Biochemist: The target is a helix-turn-helix domain-containing protein from Chromobacterium: MTLNTLPIPRTLSTGEFAQAIGLQPQTIRKTYSKNGHALGIRPKKLPNGKLRWLEEDIVRLLKGDAV

The starting antibody Fv, with heavy (HC) and light (LC) chains each numbered sequentially, is: VH: QVQLVQSGAEVKKPGSSVKVSCKASGGFLYHFHFGWVRQAPGQGLEWVGSVLPYVNKTNYARKFQGRVTITADKSSNIAYMELTSLRFEDTAVYYCARVITGFDREERTYYLLFIGVWGQGTTVTVSS VL: QSALTQPPSASGSPGQSVTISCTGTYNNIGKHDPVSWYQQHAGKVPKLMIFETDIRFSGVPDRFSGSKSGNTASLTVSGLQAEDEADYYCSSHDPATNTYVFGGGTKLTVL

Predicted starting complex, target first:
Amino acid sequence: MTLNTLPIPRTLSTGEFAQAIGLQPQTIRKTYSKNGHALGIRPKKLPNGKLRWLEEDIVRLLKGDAV
Amino acid sequence: QVQLVQSGAEVKKPGSSVKVSCKASGGFLYHFHFGWVRQAPGQGLEWVGSVLPYVNKTNYARKFQGRVTITADKSSNIAYMELTSLRFEDTAVYYCARVITGFDREERTYYLLFIGVWGQGTTVTVSS
Amino acid sequence: QSALTQPPSASGSPGQSVTISCTGTYNNIGKHDPVSWYQQHAGKVPKLMIFETDIRFSGVPDRFSGSKSGNTASLTVSGLQAEDEADYYCSSHDPATNTYVFGGGTKLTVL
Repeated sequence: MTLNTLPIPRTLSTGEFAQAIGLQPQTIRKTYSKNGHALGIRPKKLPNGKLRWLEEDIVRLLKGDAV
Repeated sequence: QVQLVQSGAEVKKPGSSVKVSCKASGGFLYHFHFGWVRQAPGQGLEWVGSVLPYVNKTNYARKFQGRVTITADKSSNIAYMELTSLRFEDTAVYYCARVITGFDREERTYYLLFIGVWGQGTTVTVSS
Repeated sequence: QSALTQPPSASGSPGQSVTISCTGTYNNIGKHDPVSWYQQHAGKVPKLMIFETDIRFSGVPDRFSGSKSGNTASLTVSGLQAEDEADYYCSSHDPATNTYVFGGGTKLTVL
């Protein structure tokens, strides 16, 4: 019998996000600092202060209007 | 990192067609929103259109409607722009582009935000 | 006719500041932060300088800055240098046609 656990969604670091869209990580951090999001995507902030970006959100951004 | 490499220069007669290719490489994700921008000699940048091959969605600037077809092969990451019924005024450098979208949180819609990567350009010359 | 209006030229002396304007509408500039700026040296491919009105792209010197007021976006080049002599294009998303549009371009001359 498996325990009931919530699936852990796939996430990317700020560096991985930046690489996927052709930006530098510092540019993503500047956008986040300005707006609370980057390119309209809000990350999850971990207790250690690091940002995690949902892969699903990045994929939807790269697809554009195709959602 | 993403690179866009375009096919070589073309010399065409009026009334013929040209098909320019653009191969994307180096991407983490295989889905590309490909754009095409042209620039006639001594003129400004002009949007031609784009394709999002994952869902086969295209858009074309009104000026090119009916003469342009933009396609992509999603398995090879190659986009094509075909322009028919060529005129002398179609003489230009044609740039392939990777278009980045943004998300509008208030309207909850996606929009064309910027071009992050440009190809090297393909010169198309229309002469008799 | 471009949906985004730029002056055809601008000039300044080394070390000065120059501002290039890009005027559109509420829907394509004023409502959101959609404007990007591209620099093109003669014979070269364009490169992105500013996106989302005021965010510098990676590797762009901080003497380049963007802003907007109402339906007019601006690119300011401070501490003007000879290599800043180029053509500058604004762009935005045109929601009426769901396409990308460019301004007519501004030739910046360094005197």

Structural biologist: All the structures and binding outcomes here are computed, not measured.

Biochemist: Does LC D33P with LC E52M hurt binding?

Structural biologist: Yes, it is predicted to hurt badly. LC D33 only grazes target K34, and LC E52 grazes target T31, K34, N35 and L39. Removing two acids near a lysine may matter, but the mutant cannot be placed reliably, and neither change can be blamed alone.

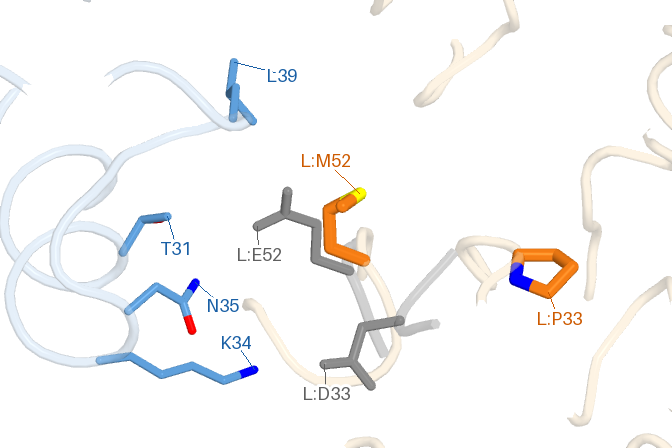
LC E52M and D33P overlaid on the earlier pose, with old side chains gray, new ones orange, and target T31, K34, N35 and L39 blue. Dashes in these pictures mark polar contacts in a single prediction; a bond that most other predictions lack is treated as absent in the text.

Biochemist: Tell me whether HC F28L with LC D33L gains or loses affinity.

Structural biologist: It gains predicted affinity and becomes the reference. HC F28 rests on target A20 and LC D33 brushes target K34, whereas neither leucine keeps a steady contact. The benefit may be indirect: HC I100, LC E52 and LC R56 engage target L39, T31 and K30 respectively, though other contacts go, including HC T101's hydrogen bond to target L61.

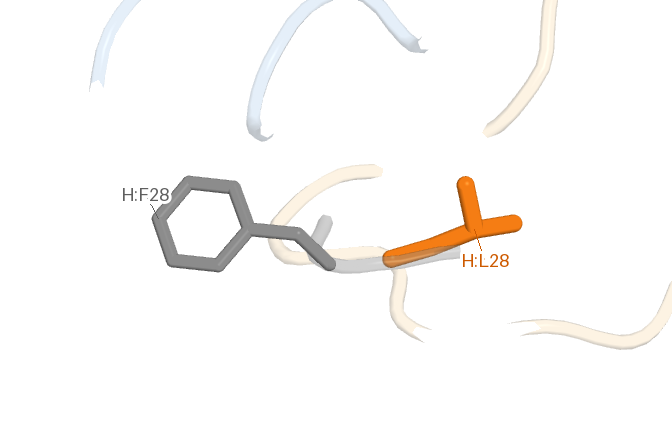
HC F28L, with the old binder overlaid on the new pose.

Biochemist: I wonder whether HC H33I makes a weaker binder.

Structural biologist: Yes, weaker in the prediction. Neither residue holds on to the target directly. Elsewhere, HC Y110 leaves target G64 and LC E52 leaves target T31, so the histidine may support the surrounding loops.

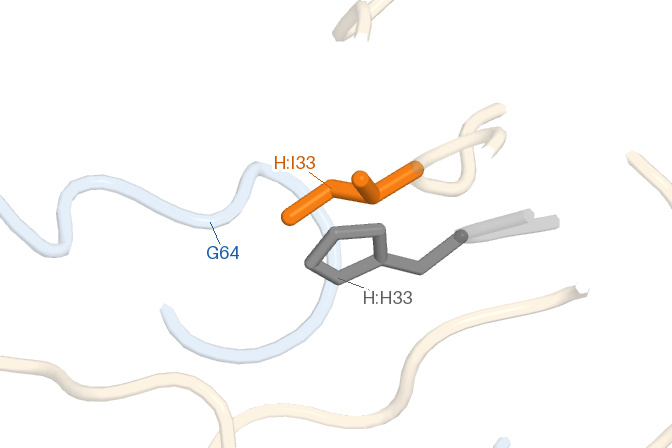
HC H33I with target G64.

Biochemist: Does HC L52D give the target a stronger partner than the reference?

Structural biologist: No, a weaker one is expected. The leucine lies against target L62 and K63, while aspartate keeps only K63. A charged group probably makes a poor substitute for that leucine-to-leucine packing.

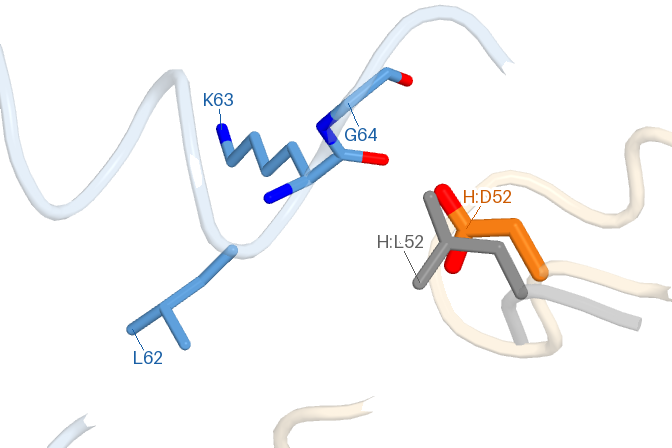
HC L52D with target L62, K63 and G64.

Biochemist: Would HC K57S with LC E52L make the binder better?

Structural biologist: Probably not; its predicted binding is far worse. In the reference, HC K57 forms a salt bridge with target D65, and LC E52 sits against target T31. Serine cannot keep that bridge, but no dependable binding arrangement emerges to show which change matters more.

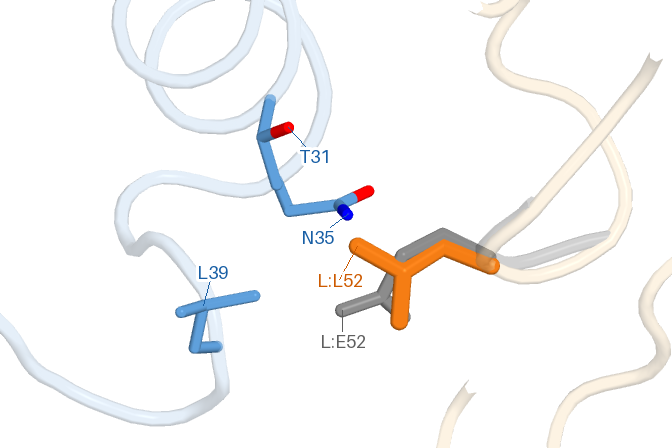
LC E52L overlaid on the earlier pose, with target T31, N35 and L39.

Biochemist: Is HC Y54N with LC I55G likely to make the binder stickier?

Structural biologist: No, it is predicted to be less sticky. HC Y54 leans on target K63, which asparagine hardly reaches. LC I55 covers target K30, T31 and K34, and glycine gives up all that packing. Both changes remove nonpolar surface, so either could be responsible.

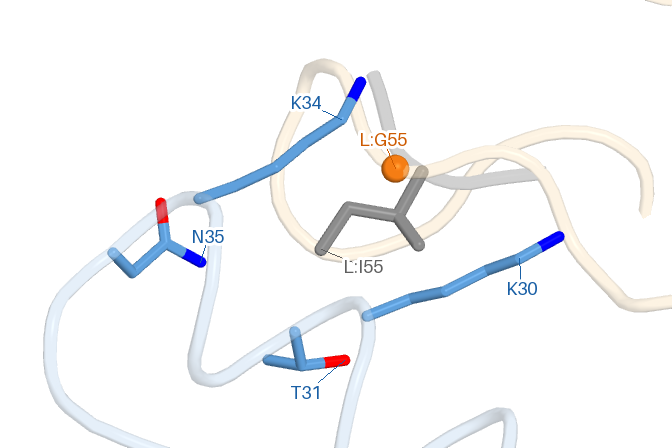
LC I55G with target K30, T31, K34 and N35.

Biochemist: Does HC L29K hurt binding?

Structural biologist: No, it helps predicted binding, and this mutant becomes the reference. The leucine, in CDR-H1, has no stable partner on the target. Lysine forms a salt bridge with target E55, while neighboring HC Y30 gains a hydrogen bond to that glutamate and packs against it and target I58. Those gains apparently outweigh the lysine's closeness to positively charged target R10.

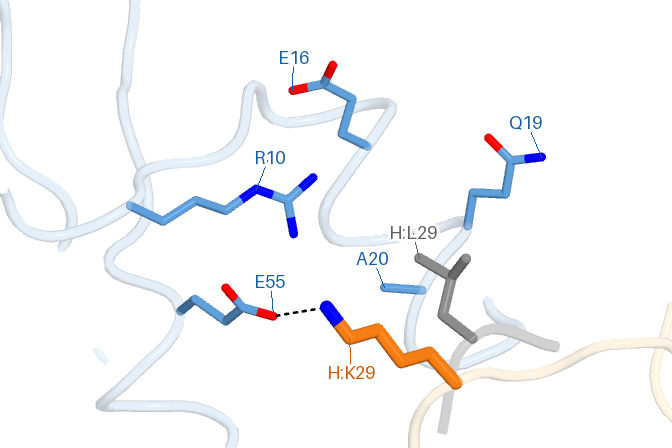
HC L29K with target R10, E16, Q19, A20 and E55.

Biochemist: Tell me whether HC Y110E with LC F51R gains or loses affinity.

Structural biologist: It loses a great deal of predicted affinity. HC Y110 lies across target R60, L61, G64 and D65, and framework residue LC F51 meets target T27. The mutant docks differently, with HC E110 at target A20 and L62, and LC R51 against target V67, near the like charge of target K63. Swapping both aromatic rings for charges probably disrupts the original fit.

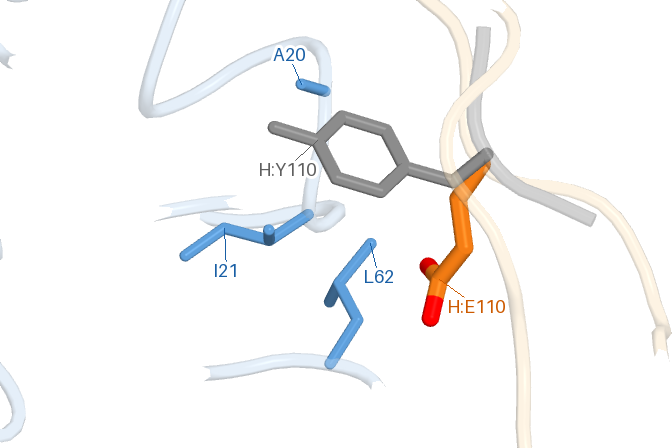
HC Y110E with target A20, I21 and L62, the old binder overlaid on the new pose.

Biochemist: I wonder whether HC G102P weakens the binder.

Structural biologist: Yes, it is predicted to be far weaker, with no trustworthy pose. This CDR-H3 glycine only skims target L39 and L61, so lost contacts explain little. Proline may forbid a backbone shape that the loop needs.

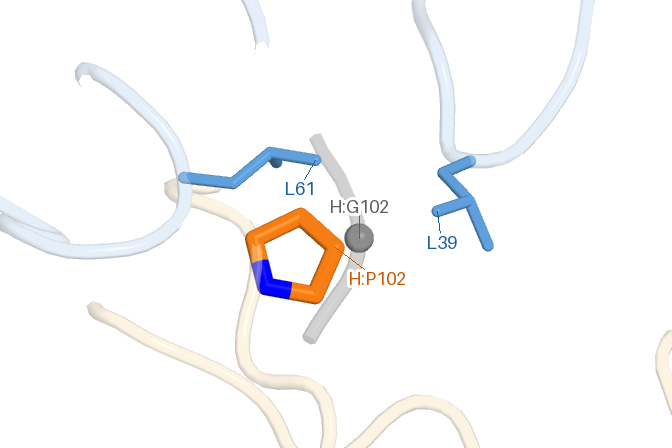
HC G102P overlaid on the earlier pose, with target L39 and L61.

Biochemist: Does LC R56K give the target a stronger partner?

Structural biologist: No, an equivalent one by prediction, so the reference stays. Both residues hydrogen-bond to target K30 through their own backbone, which presumably makes this conservative swap harmless.

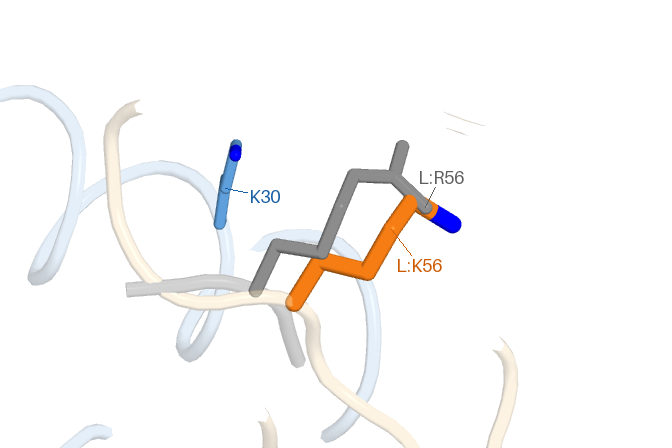
LC R56K with target K30.

Biochemist: Would HC V55D make the binder better?

Structural biologist: Probably not; modelled binding looks unchanged, and valine stays. Aspartate gives up valine's packing on target K63 and sits near the like charge of target D65. New hydrogen bonds, from HC Y54 to target K63 and HC R98 to target A20, may compensate.

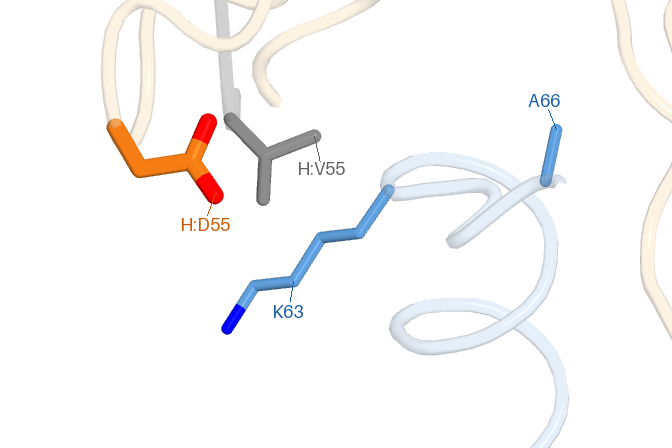
HC V55D with target K63 and A66.

Biochemist: Is HC R98M likely to make it stickier?

Structural biologist: No, predicted binding is about the same, so arginine stays. Its hydrogen bond to the backbone of target I21 gives way to methionine packing on target G22, while HC Y30 and HC Y54 reach target V59. It seems an even trade.

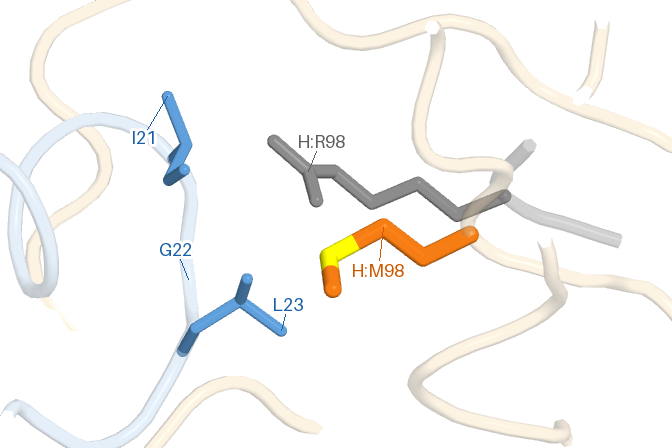
HC R98M with target I21, G22 and L23.

Biochemist: Does HC V55W hurt binding?

Structural biologist: Yes, computed binding suffers. Tryptophan keeps valine's contact with target K63 and even hydrogen-bonds to its backbone, so the local contacts don't explain the loss. Its bulk may shift the fit, since HC Y30 loses target I58.

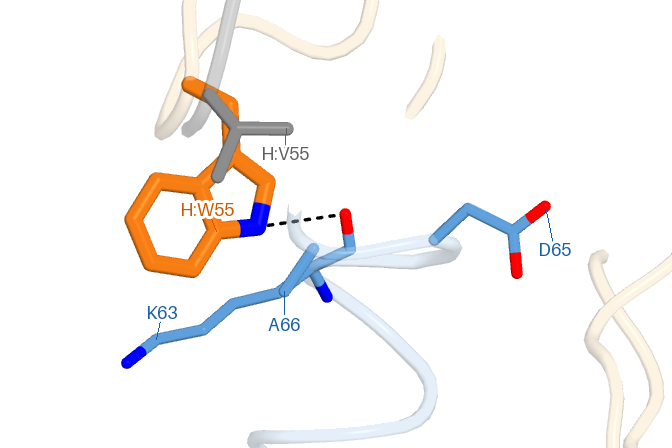
HC V55W with target K63, D65 and A66.

Biochemist: Tell me whether HC Y30K gains or loses affinity.

Structural biologist: It loses predicted affinity. Tyrosine nestles among target A20, E55, I58 and L62 and hydrogen-bonds to the glutamate. Lysine makes no lasting contact, and HC K29's salt bridge disappears too. This patch seems to suit a ring better than another positive charge.

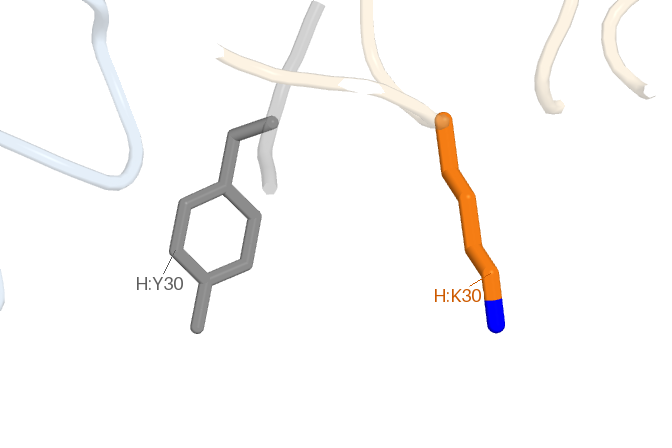
HC Y30K, with the old binder overlaid on the new pose.

Biochemist: I wonder whether HC Y110Q makes a weaker binder.

Structural biologist: Not weaker; it is predicted to be stronger, and becomes the reference. Glutamine loses tyrosine's contact with target R60 but keeps target L61 and G64, and hydrogen-bonds to the backbone of target D65. HC F103 also reaches target V67. A slimmer, neutral hydrogen-bond donor may fit the target's tail better.

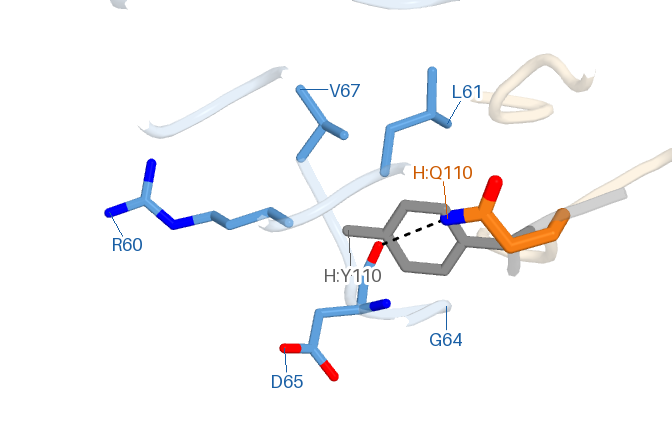
HC Y110Q with target R60, L61, G64, D65 and V67.

Biochemist: Which design is best overall?

Structural biologist: The one carrying HC F28L, HC L29K, HC Y110Q and LC D33L: VH: QVQLVQSGAEVKKPGSSVKVSCKASGGLKYHFHFGWVRQAPGQGLEWVGSVLPYVNKTNYARKFQGRVTITADKSSNIAYMELTSLRFEDTAVYYCARVITGFDREERTQYLLFIGVWGQGTTVTVSS VL: QSALTQPPSASGSPGQSVTISCTGTYNNIGKHLPVSWYQQHAGKVPKLMIFETDIRFSGVPDRFSGSKSGNTASLTVSGLQAEDEADYYCSSHDPATNTYVFGGGTKLTVL

Its predicted binding is far better than the starting design's, with moderate confidence in the interface.

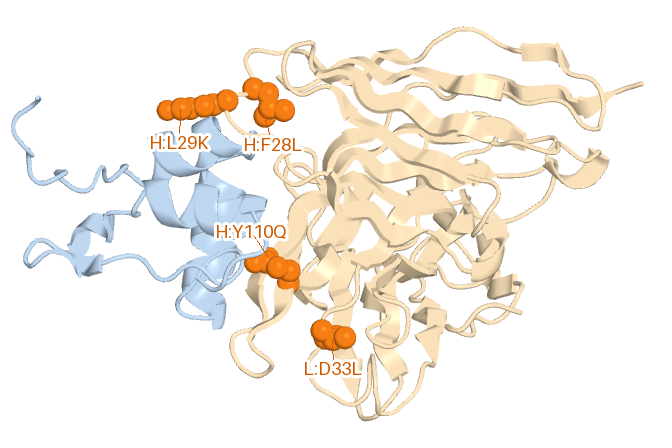
The final complex, with the target pale blue, the binder pale orange and changed side chains as orange spheres.

Biochemist: What does this target want from a binder?

Structural biologist: The predictions favor lysine at HC 29 and tyrosine at HC 30 around target E55, hydrophobic leucine at HC 52 against target L62, and glutamine at HC 110 for the tail's backbone. In CDR-H3, they favor flexible HC G102 beside HC F103, whose backbone pairs with target L39. LC I55 supplies nonpolar packing and LC D54 a salt bridge at target K34, though neither is tested alone. HC 98 accepts methionine, and LC 56 lysine.

They disfavor proline at HC 102, aspartate at HC 52, lysine at HC 30, isoleucine at HC 33 and tryptophan at HC 55. Hydrophobic replacements for LC E52, or charges at HC 110 and LC 51, also look risky, although that evidence comes only from paired changes.